# Side-chain changes in a minibinder modeled against IscR

The starting design was a helical minibinder of 94 residues, set against the bacterial HTH-type transcriptional regulator IscR.

Target sequence: MRISARTEYAVLALMKLAQHVDLHPMRAKDIAESADIPKAFLDQLLLDLRRAGLIRSIRGPGGGFALANHPENILLHDIILAVDSTALCSACGIKTADGSPCTLPAYCALREVWQQVDEAAERVLQGITLATLVDRQSELEGHTMFYI

Starting binder sequence: HSREEEQRREQEQALRDLKEFVEKLREIDAELADRAERIAERLEELVEGGEMSQEQFQEFDSVFDVIYGLLEDGDFDRAKFARYIRMMEEVVAQ

Backbone model:
Amino acid sequence: MRISARTEYAVLALMKLAQHVDLHPMRAKDIAESADIPKAFLDQLLLDLRRAGLIRSIRGPGGGFALANHPENILLHDIILAVDSTALCSACGIKTADGSPCTLPAYCALREVWQQVDEAAERVLQGITLATLVDRQSELEGHTMFYI
Amino acid sequence: HSREEEQRREQEQALRDLKEFVEKLREIDAELADRAERIAERLEELVEGGEMSQEQFQEFDSVFDVIYGLLEDGDFDRAKFARYIRMMEEVVAQ
């Protein structure tokens, strides 16, 4: 399994929303700047994330994009599926030219292994929330508290 | 509040926002604003008639959320806006 740049940018954008004070909305331009994401990339990601129900928009002054659910309720698995639905498939790339399944026997020992890899990956990704990622990132950075 | 009442309020709010979007877009591109105004007229018919499914509304609102944010940021690109407007036209035409 290889995580695409789209997936990495999507996770970074959502982490910025999760880290924003009181989960207040952020404008798309501010998300792009804060997460160092090319703006054209972010516009498409925001559409994908909105279609998946992971973010919502608040329109008008003081508006922008916000998480649709609390970070504790957003699975890394769901983020990946929202922006790269094929990322959770191991590359058993044995297919005919028209994309149909391989002509080998109905069962394949190597395909069984790739299925186990996919299942293990899904279990890990379903066990990780956006909140977990944010908390772990803060720990790695040695977050400094400035509030009294 | 029932879920149906909440959905109706969301649809009515989106309609108000779309009318505001049309006004702002008209200052930039009259042709795209005319298209968006026709979308608003169709959306109003669907909302008042109770004919818009939640799935149809969520698809419309997802596209509208993005293009509305682009306009608010001053990030106008005619080809991009035309594409999003076409998506919205297709959703409300169903």

The binder sat on the target mainly through helix 3. Its Glu59, Asp61, Asp65 and Glu72 faced a spread of target arginines (Arg27, Arg50, Arg51 and Arg59), while its Val66 rested on target Leu46 and Leu47. Helix 1 reached target Arg59, and helix 4 reached target Asp43.

All structures and outcomes here were computed, so experiments might show different effects on binding. Each candidate was made by changing binder residues in the best design so far, called the parent, and was compared with it.

## Valine 66 to phenylalanine

Valine 66, which lay against target Leu46 and Leu47, was changed to phenylalanine. With this change in place, the binder was predicted to underperform the parent by a wide margin. No reliable pose emerged. The aromatic ring was probably too large for a site that accommodated valine.

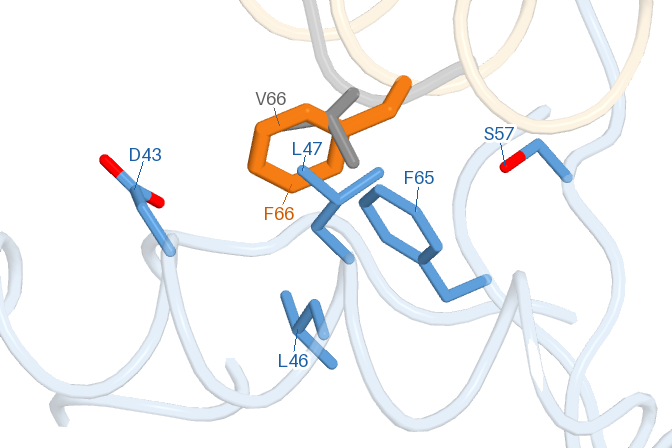
Valine 66 to phenylalanine near target Leu46 and Leu47, with the old side chain gray, the new one orange and target residues blue. Only one of the repeated predictions is pictured each time, with dashes for its possible hydrogen bonds; the discussion ignores those that don't recur across predictions.

## Glutamate 59 to tyrosine and glutamate 72 to serine

Glutamate 59 became tyrosine and glutamate 72 became serine; they had formed salt bridges with target Arg51 and Arg27, respectively. With both changes, the binder appeared in the model to bind less tightly. Its placement was uncertain. Removing two acids from opposite a basic surface may have been responsible, but their effects could not be separated.

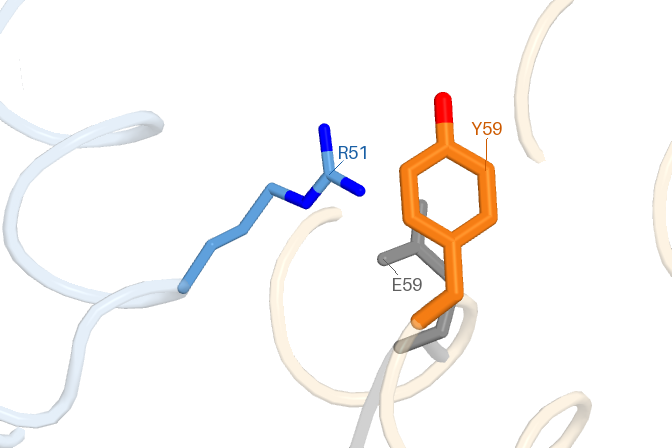
Glutamate 59 to tyrosine beside target Arg51.

## Aspartate 17 to glutamate and tyrosine 68 to aspartate

Aspartate 17 was changed to glutamate and tyrosine 68 to aspartate. Both had packed against target Arg59, the aspartate also forming a salt bridge. Modeling suggested that the pair greatly loosened binding relative to the parent. No dependable pose was found. Either change could have disturbed the residues gathered around that arginine, despite the added negative charge.

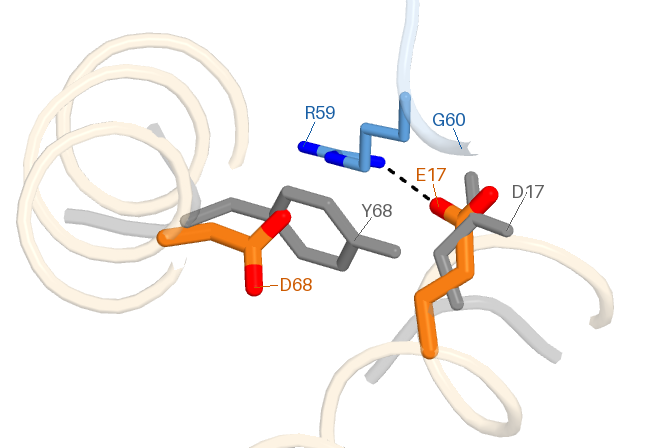
Aspartate 17 to glutamate and tyrosine 68 to aspartate, with target Arg59 and Gly60.

## Aspartate 17 to asparagine and valine 66 to isoleucine

This candidate combined aspartate 17 to asparagine, at the salt bridge to target Arg59, with valine 66 to isoleucine, against target Leu46 and Leu47. Predicted binding was sharply diminished. The binder could not be placed with confidence. Loss of the charge, crowding by an extra carbon, or both might have been the cause.

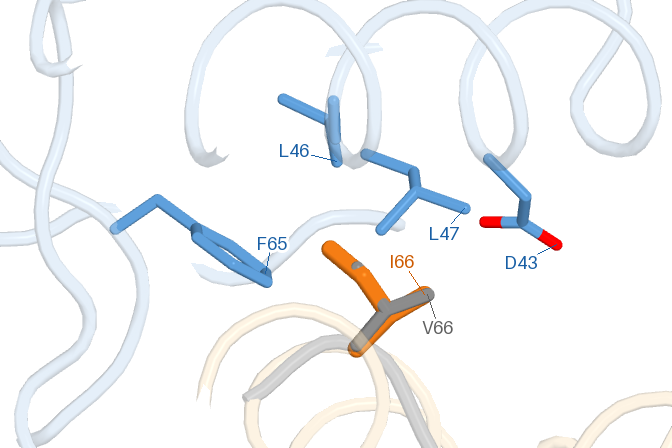
Valine 66 to isoleucine among target Asp43, Leu46, Leu47 and Phe65.

## Glycine 69 to leucine

Glycine 69, in helix 3 and without a steady target contact, was changed to leucine. With leucine in place, the binder was predicted to outperform the parent, and the change was carried forward.

The new side chain packed against Gly64 and Phe65 in a target strand. Binder Leu70 also gained contact with target Asp43 and binder Asp73 formed a salt bridge with target Arg27, although some contacts elsewhere lapsed. Leucine probably filled empty space, and it may also have steadied the helix, which glycine tends to weaken.

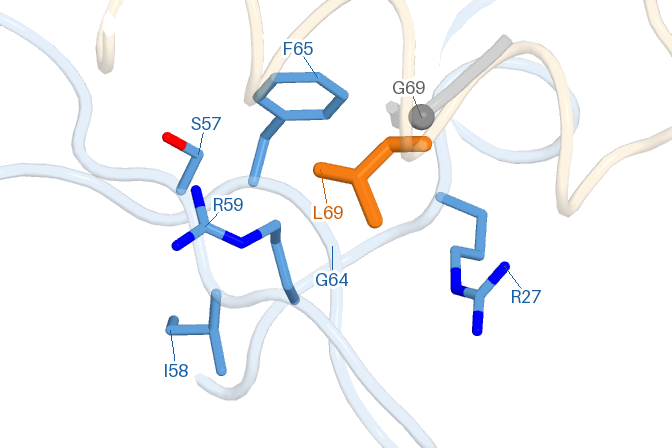
Glycine 69 to leucine near target Ser57, Gly64 and Phe65.

## Glutamate 51 to arginine

Glutamate 51, a binder loop residue with no lasting target contact, became arginine. With this change, the modeled binder appeared to bind about as tightly, and the parent was retained. The arginine made no steady contact either, so the charge reversal was probably too remote to matter.

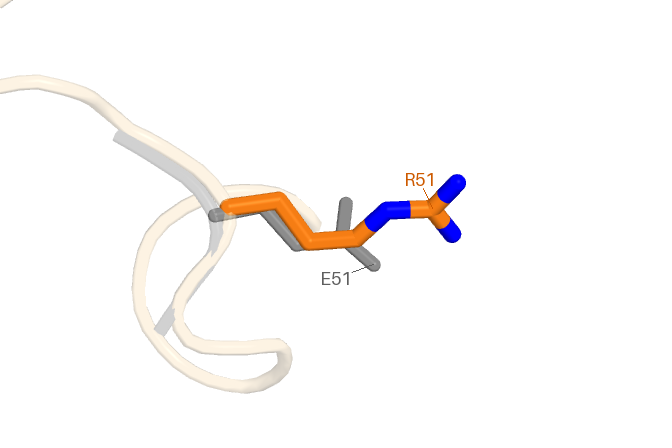
Glutamate 51 to arginine, with no target residue near enough to be drawn.

## Serine 62 to alanine and lysine 80 to methionine

Serine 62, which touched target Arg50, became alanine, and lysine 80 in helix 4 became methionine. The lysine had formed a salt bridge with target Asp43 but also lay near the like-charged target Lys39. The modeled complex suggested that the pair tightened binding, and both changes were kept.

Ala62 still touched target Arg50, and Met80 packed on target Asp43 without the salt bridge. Binder Val63 and Val66 gained contacts with target Leu47 and Leu46, respectively. Relief of repulsion or alanine's preference for helices could have helped, but neither change was tested alone.

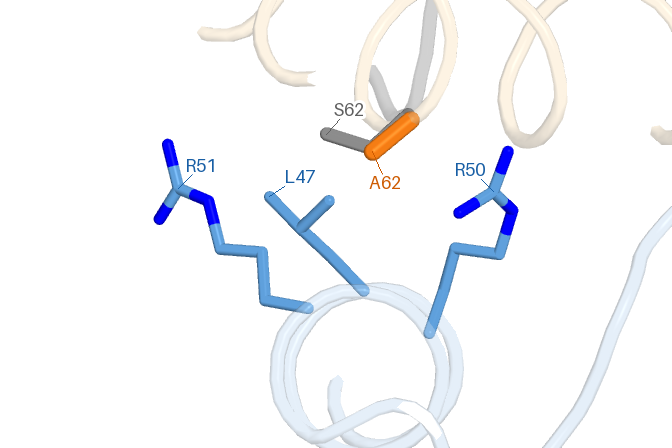
Serine 62 to alanine with target Leu47, Arg50 and Arg51.

## Glutamate 72 to histidine

Here glutamate 72, the salt-bridge partner of target Arg27, was changed to histidine. Computed binding was diminished. The mostly neutral histidine made no steady contact, suggesting that the negative charge had been useful. This agreed with the earlier candidate carrying serine here.

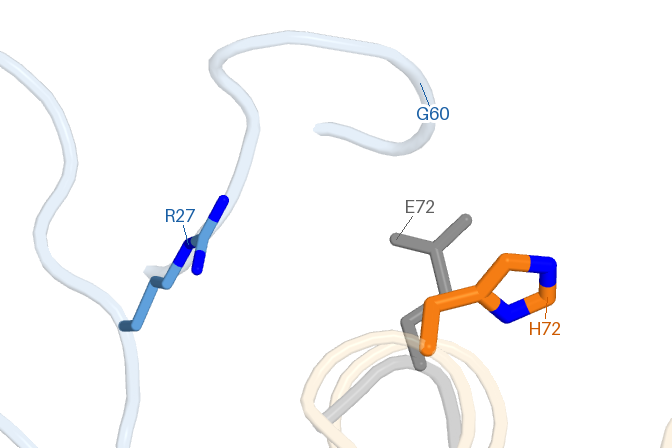
Glutamate 72 to histidine near target Arg27 and Gly60.

## Aspartate 65 to leucine

Aspartate 65 was changed to leucine. It had formed salt bridges with target Arg50 and Arg59 and a hydrogen bond with target Ser57. With leucine in place, the binder was predicted to fall far below the parent.

Leucine still packed against target Ser57 and Arg59 but could make none of those polar bonds, and binder Asp61 lost its salt bridge to target Arg50. Packing alone apparently could not replace a well-placed carboxylate.

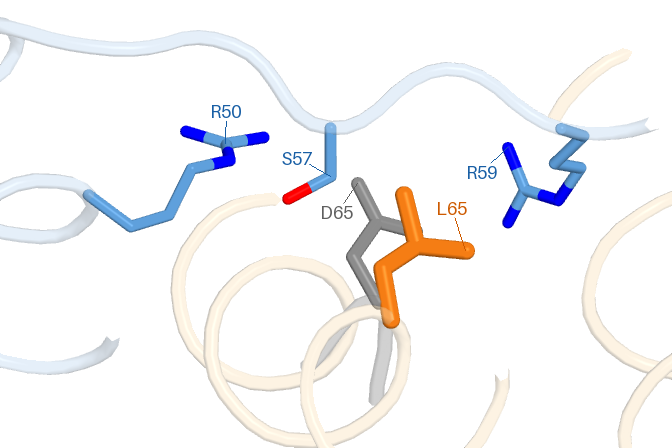
Aspartate 65 to leucine among target Arg50, Ser57 and Arg59.

## Aspartate 65 to glutamate and methionine 87 to phenylalanine

Aspartate 65, between target Arg50, Ser57 and Arg59, became glutamate, while methionine 87, against target Leu47, became phenylalanine. With these changes, the binder appeared in the model to bind much less tightly.

Glu65 kept both salt bridges but lost the hydrogen bond to target Ser57, and binder Asp61 again lost its bridge to target Arg50. Phe87 lay on target Arg51 instead of Leu47. The longer acid may have fitted poorly, though the phenylalanine could equally have been responsible.

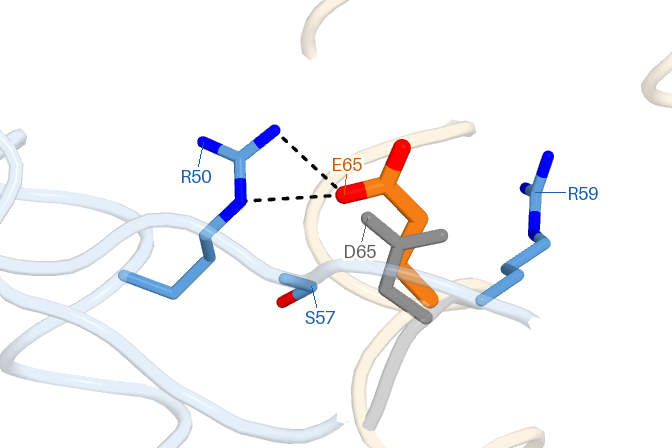
Aspartate 65 to glutamate with target Arg50, Ser57 and Arg59.

## Leucine 69 to glutamine

Leucine 69, resting on target Gly64 and Phe65, was changed to glutamine. The modeled complex suggested essentially unchanged binding, so leucine stayed.

Glutamine kept those contacts, touched target Ser57 and hydrogen-bonded to the backbone of target Ile58. However, binder Asp17 and Asp61 lost their salt bridges to target Arg59, possibly offsetting the gain. Filling this space seemed to matter more than hydrophobicity.

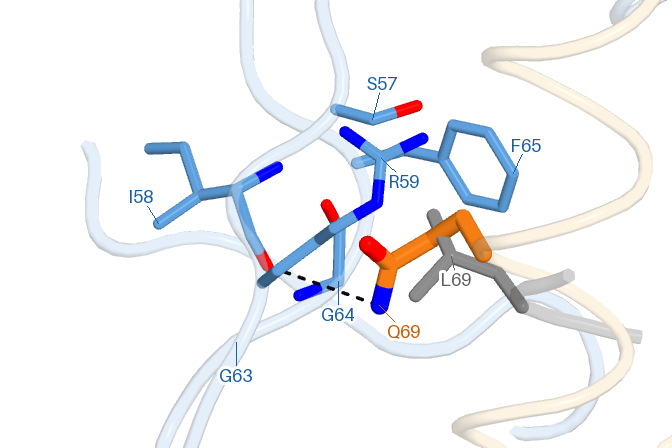
Leucine 69 to glutamine near target Ser57, Ile58, Gly64 and Phe65.

## Alanine 14 to glutamine

This candidate changed alanine 14, which grazed target Arg59 from helix 1, to glutamine. Predicted binding was reduced. Glutamine found no steady partner, and binder Asp65 no longer packed against that arginine. A polar side chain here may have unsettled the neighboring residues while contributing nothing itself.

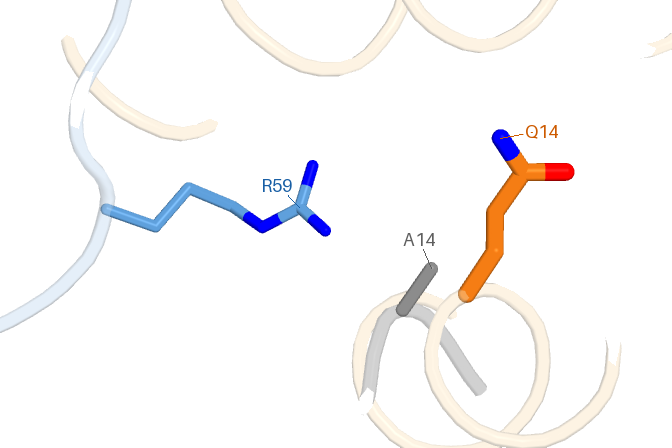
Alanine 14 to glutamine beside target Arg59.

## Tyrosine 68 to glutamate

Tyrosine 68, packed against target Arg59, was changed to glutamate. With glutamate in place, the binder was predicted to perform far worse than the parent.

Glu68 touched the arginine without forming a salt bridge, and binder Asp17 lost its packing there. An aromatic ring can lie against arginine's flat, charged end, and another acid was apparently no substitute for that.

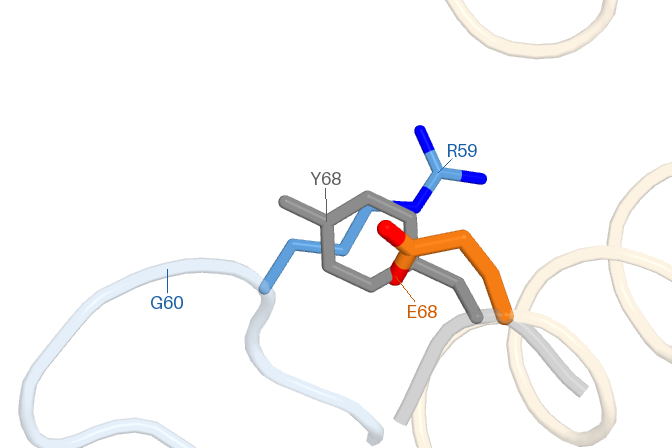
Tyrosine 68 to glutamate with target Arg59 and Gly60.

## Alanine 14 to leucine

Alanine 14, at the fringe of target Arg59, became leucine. With this change, the modeled binder appeared to bind more tightly, and it became the parent.

Leucine also only grazed the arginine, so the contacts did not explain the gain. Given the result with glutamine, nonpolar character probably counted for more than added length.

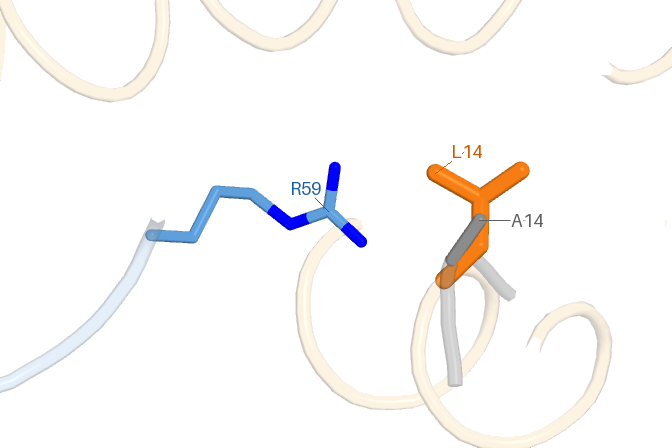
Alanine 14 to leucine beside target Arg59.

## Tyrosine 68 to lysine

Tyrosine 68 was changed to lysine, replacing the ring that lay on target Arg59. Modeling suggested much looser binding than in the parent. No trustworthy pose resulted. Repulsion from the arginine may have contributed, but acids here had also fared badly, pointing to loss of the tyrosine as the common cause.

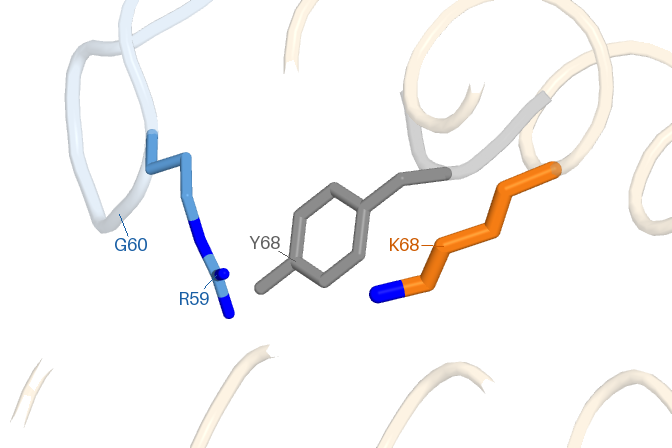
Tyrosine 68 to lysine with target Arg59 and Gly60.

## Phenylalanine 64 to methionine and valine 66 to tyrosine

Here phenylalanine 64, against target Arg59, became methionine, and valine 66, against target Leu46 and Leu47, became tyrosine. Computed binding was greatly diminished. The binder had no well-defined placement. Because phenylalanine at position 66 had been damaging alone, crowding by tyrosine was a plausible cause, leaving the methionine's effect unknown.

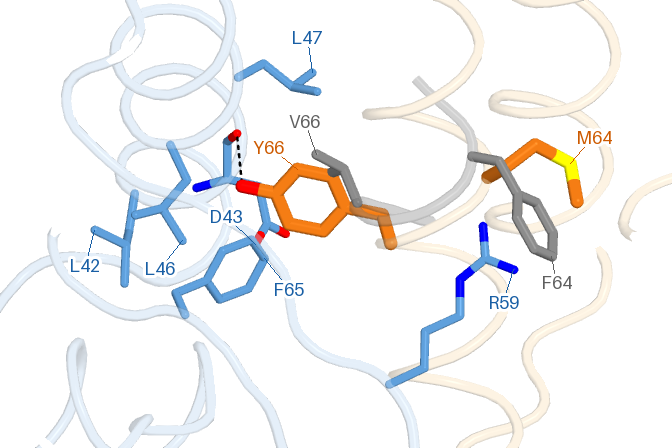
Valine 66 to tyrosine and phenylalanine 64 to methionine, with target Leu46, Leu47 and Arg59.

## Aspartate 61 to glutamate

Aspartate 61, which formed salt bridges with target Arg50 and Arg59, was changed to glutamate. With glutamate in place, the binder was predicted to surpass the parent, and the change was adopted.

Glu61 kept both bridges. Binder Leu14 now packed against target Arg59, while binder Asp65 gave up its bridge to target Arg50. The longer side chain may have reached the two arginines with less strain.

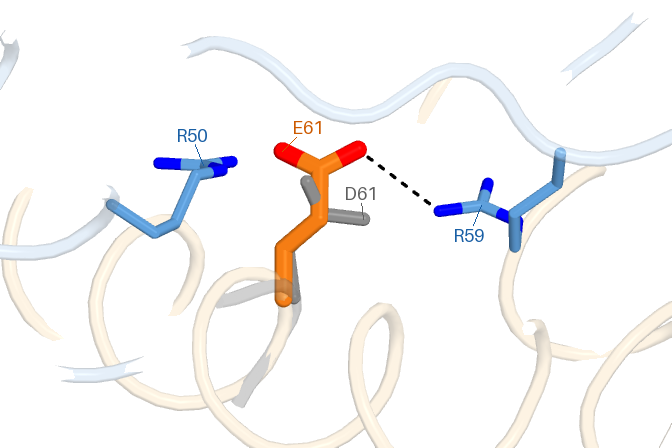
Aspartate 61 to glutamate with target Arg50 and Arg59.

## Leucine 70 to valine

Leucine 70, packed against target Asp43, became valine. With this change, the modeled binder appeared to bind about as tightly, and leucine was retained.

Valine only brushed target Lys39 and Asp43. Binder Asp73 and Tyr84 gained hydrogen bonds to the target backbone, while some packing on target Leu46 and Leu47 was lost. These shifts may have balanced out.

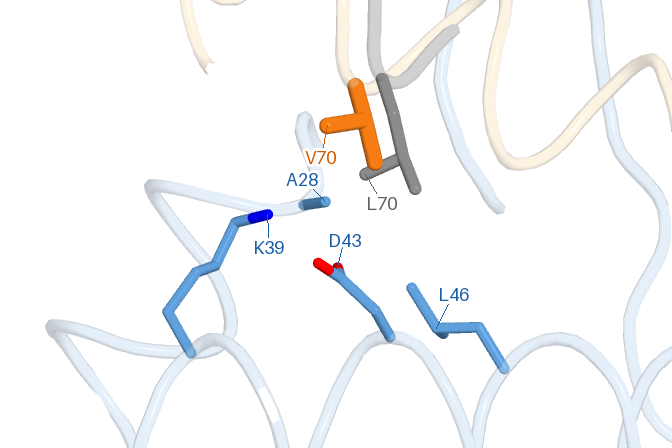
Leucine 70 to valine near target Lys39, Asp43 and Leu46.

## The final design and what the target favored

The best design carried five changes: alanine 14 to leucine, aspartate 61 to glutamate, serine 62 to alanine, glycine 69 to leucine and lysine 80 to methionine. Its interface was modeled with confidence, and it was predicted to bind far better than the starting design.

Final binder sequence: HSREEEQRREQEQLLRDLKEFVEKLREIDAELADRAERIAERLEELVEGGEMSQEQFQEFEAVFDVIYLLLEDGDFDRAMFARYIRMMEEVVAQ

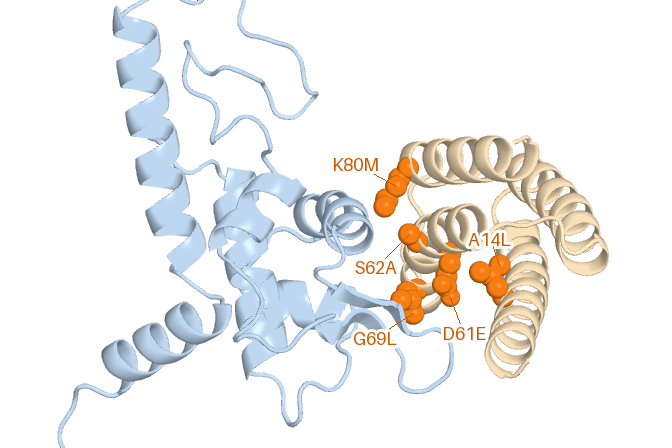
The whole final complex, with the target pale blue, the binder pale orange and side chains that differ from the start as orange spheres.

The predictions favored surrounding target Arg59 with both acids and packing groups. Binder Asp17, Glu61 and Asp65 supplied the charge, while Leu14, Phe64 and Tyr68 lay against it. Glutamate was preferred at position 61, where it also reached target Arg50, and aspartate remained the best option at 65, where it hydrogen-bonded to target Ser57. Binder Asp17 and Phe64 were never changed alone, so their requirements were less certain.

At target Leu46 and Leu47, the predictions favored a small valine at binder position 66, supported by Val63, Tyr84 and Met87. Position 69 benefited from a side chain reaching target Gly64 and Phe65, whether leucine or glutamine. Ala62 and Met80 were favored as a pair, and positions 51 and 70 tolerated the changes tried.

The modeled results argued against enlarging binder Val66, exchanging Tyr68 for a charged residue, removing the acid at 65 or 72, and placing glutamine at 14.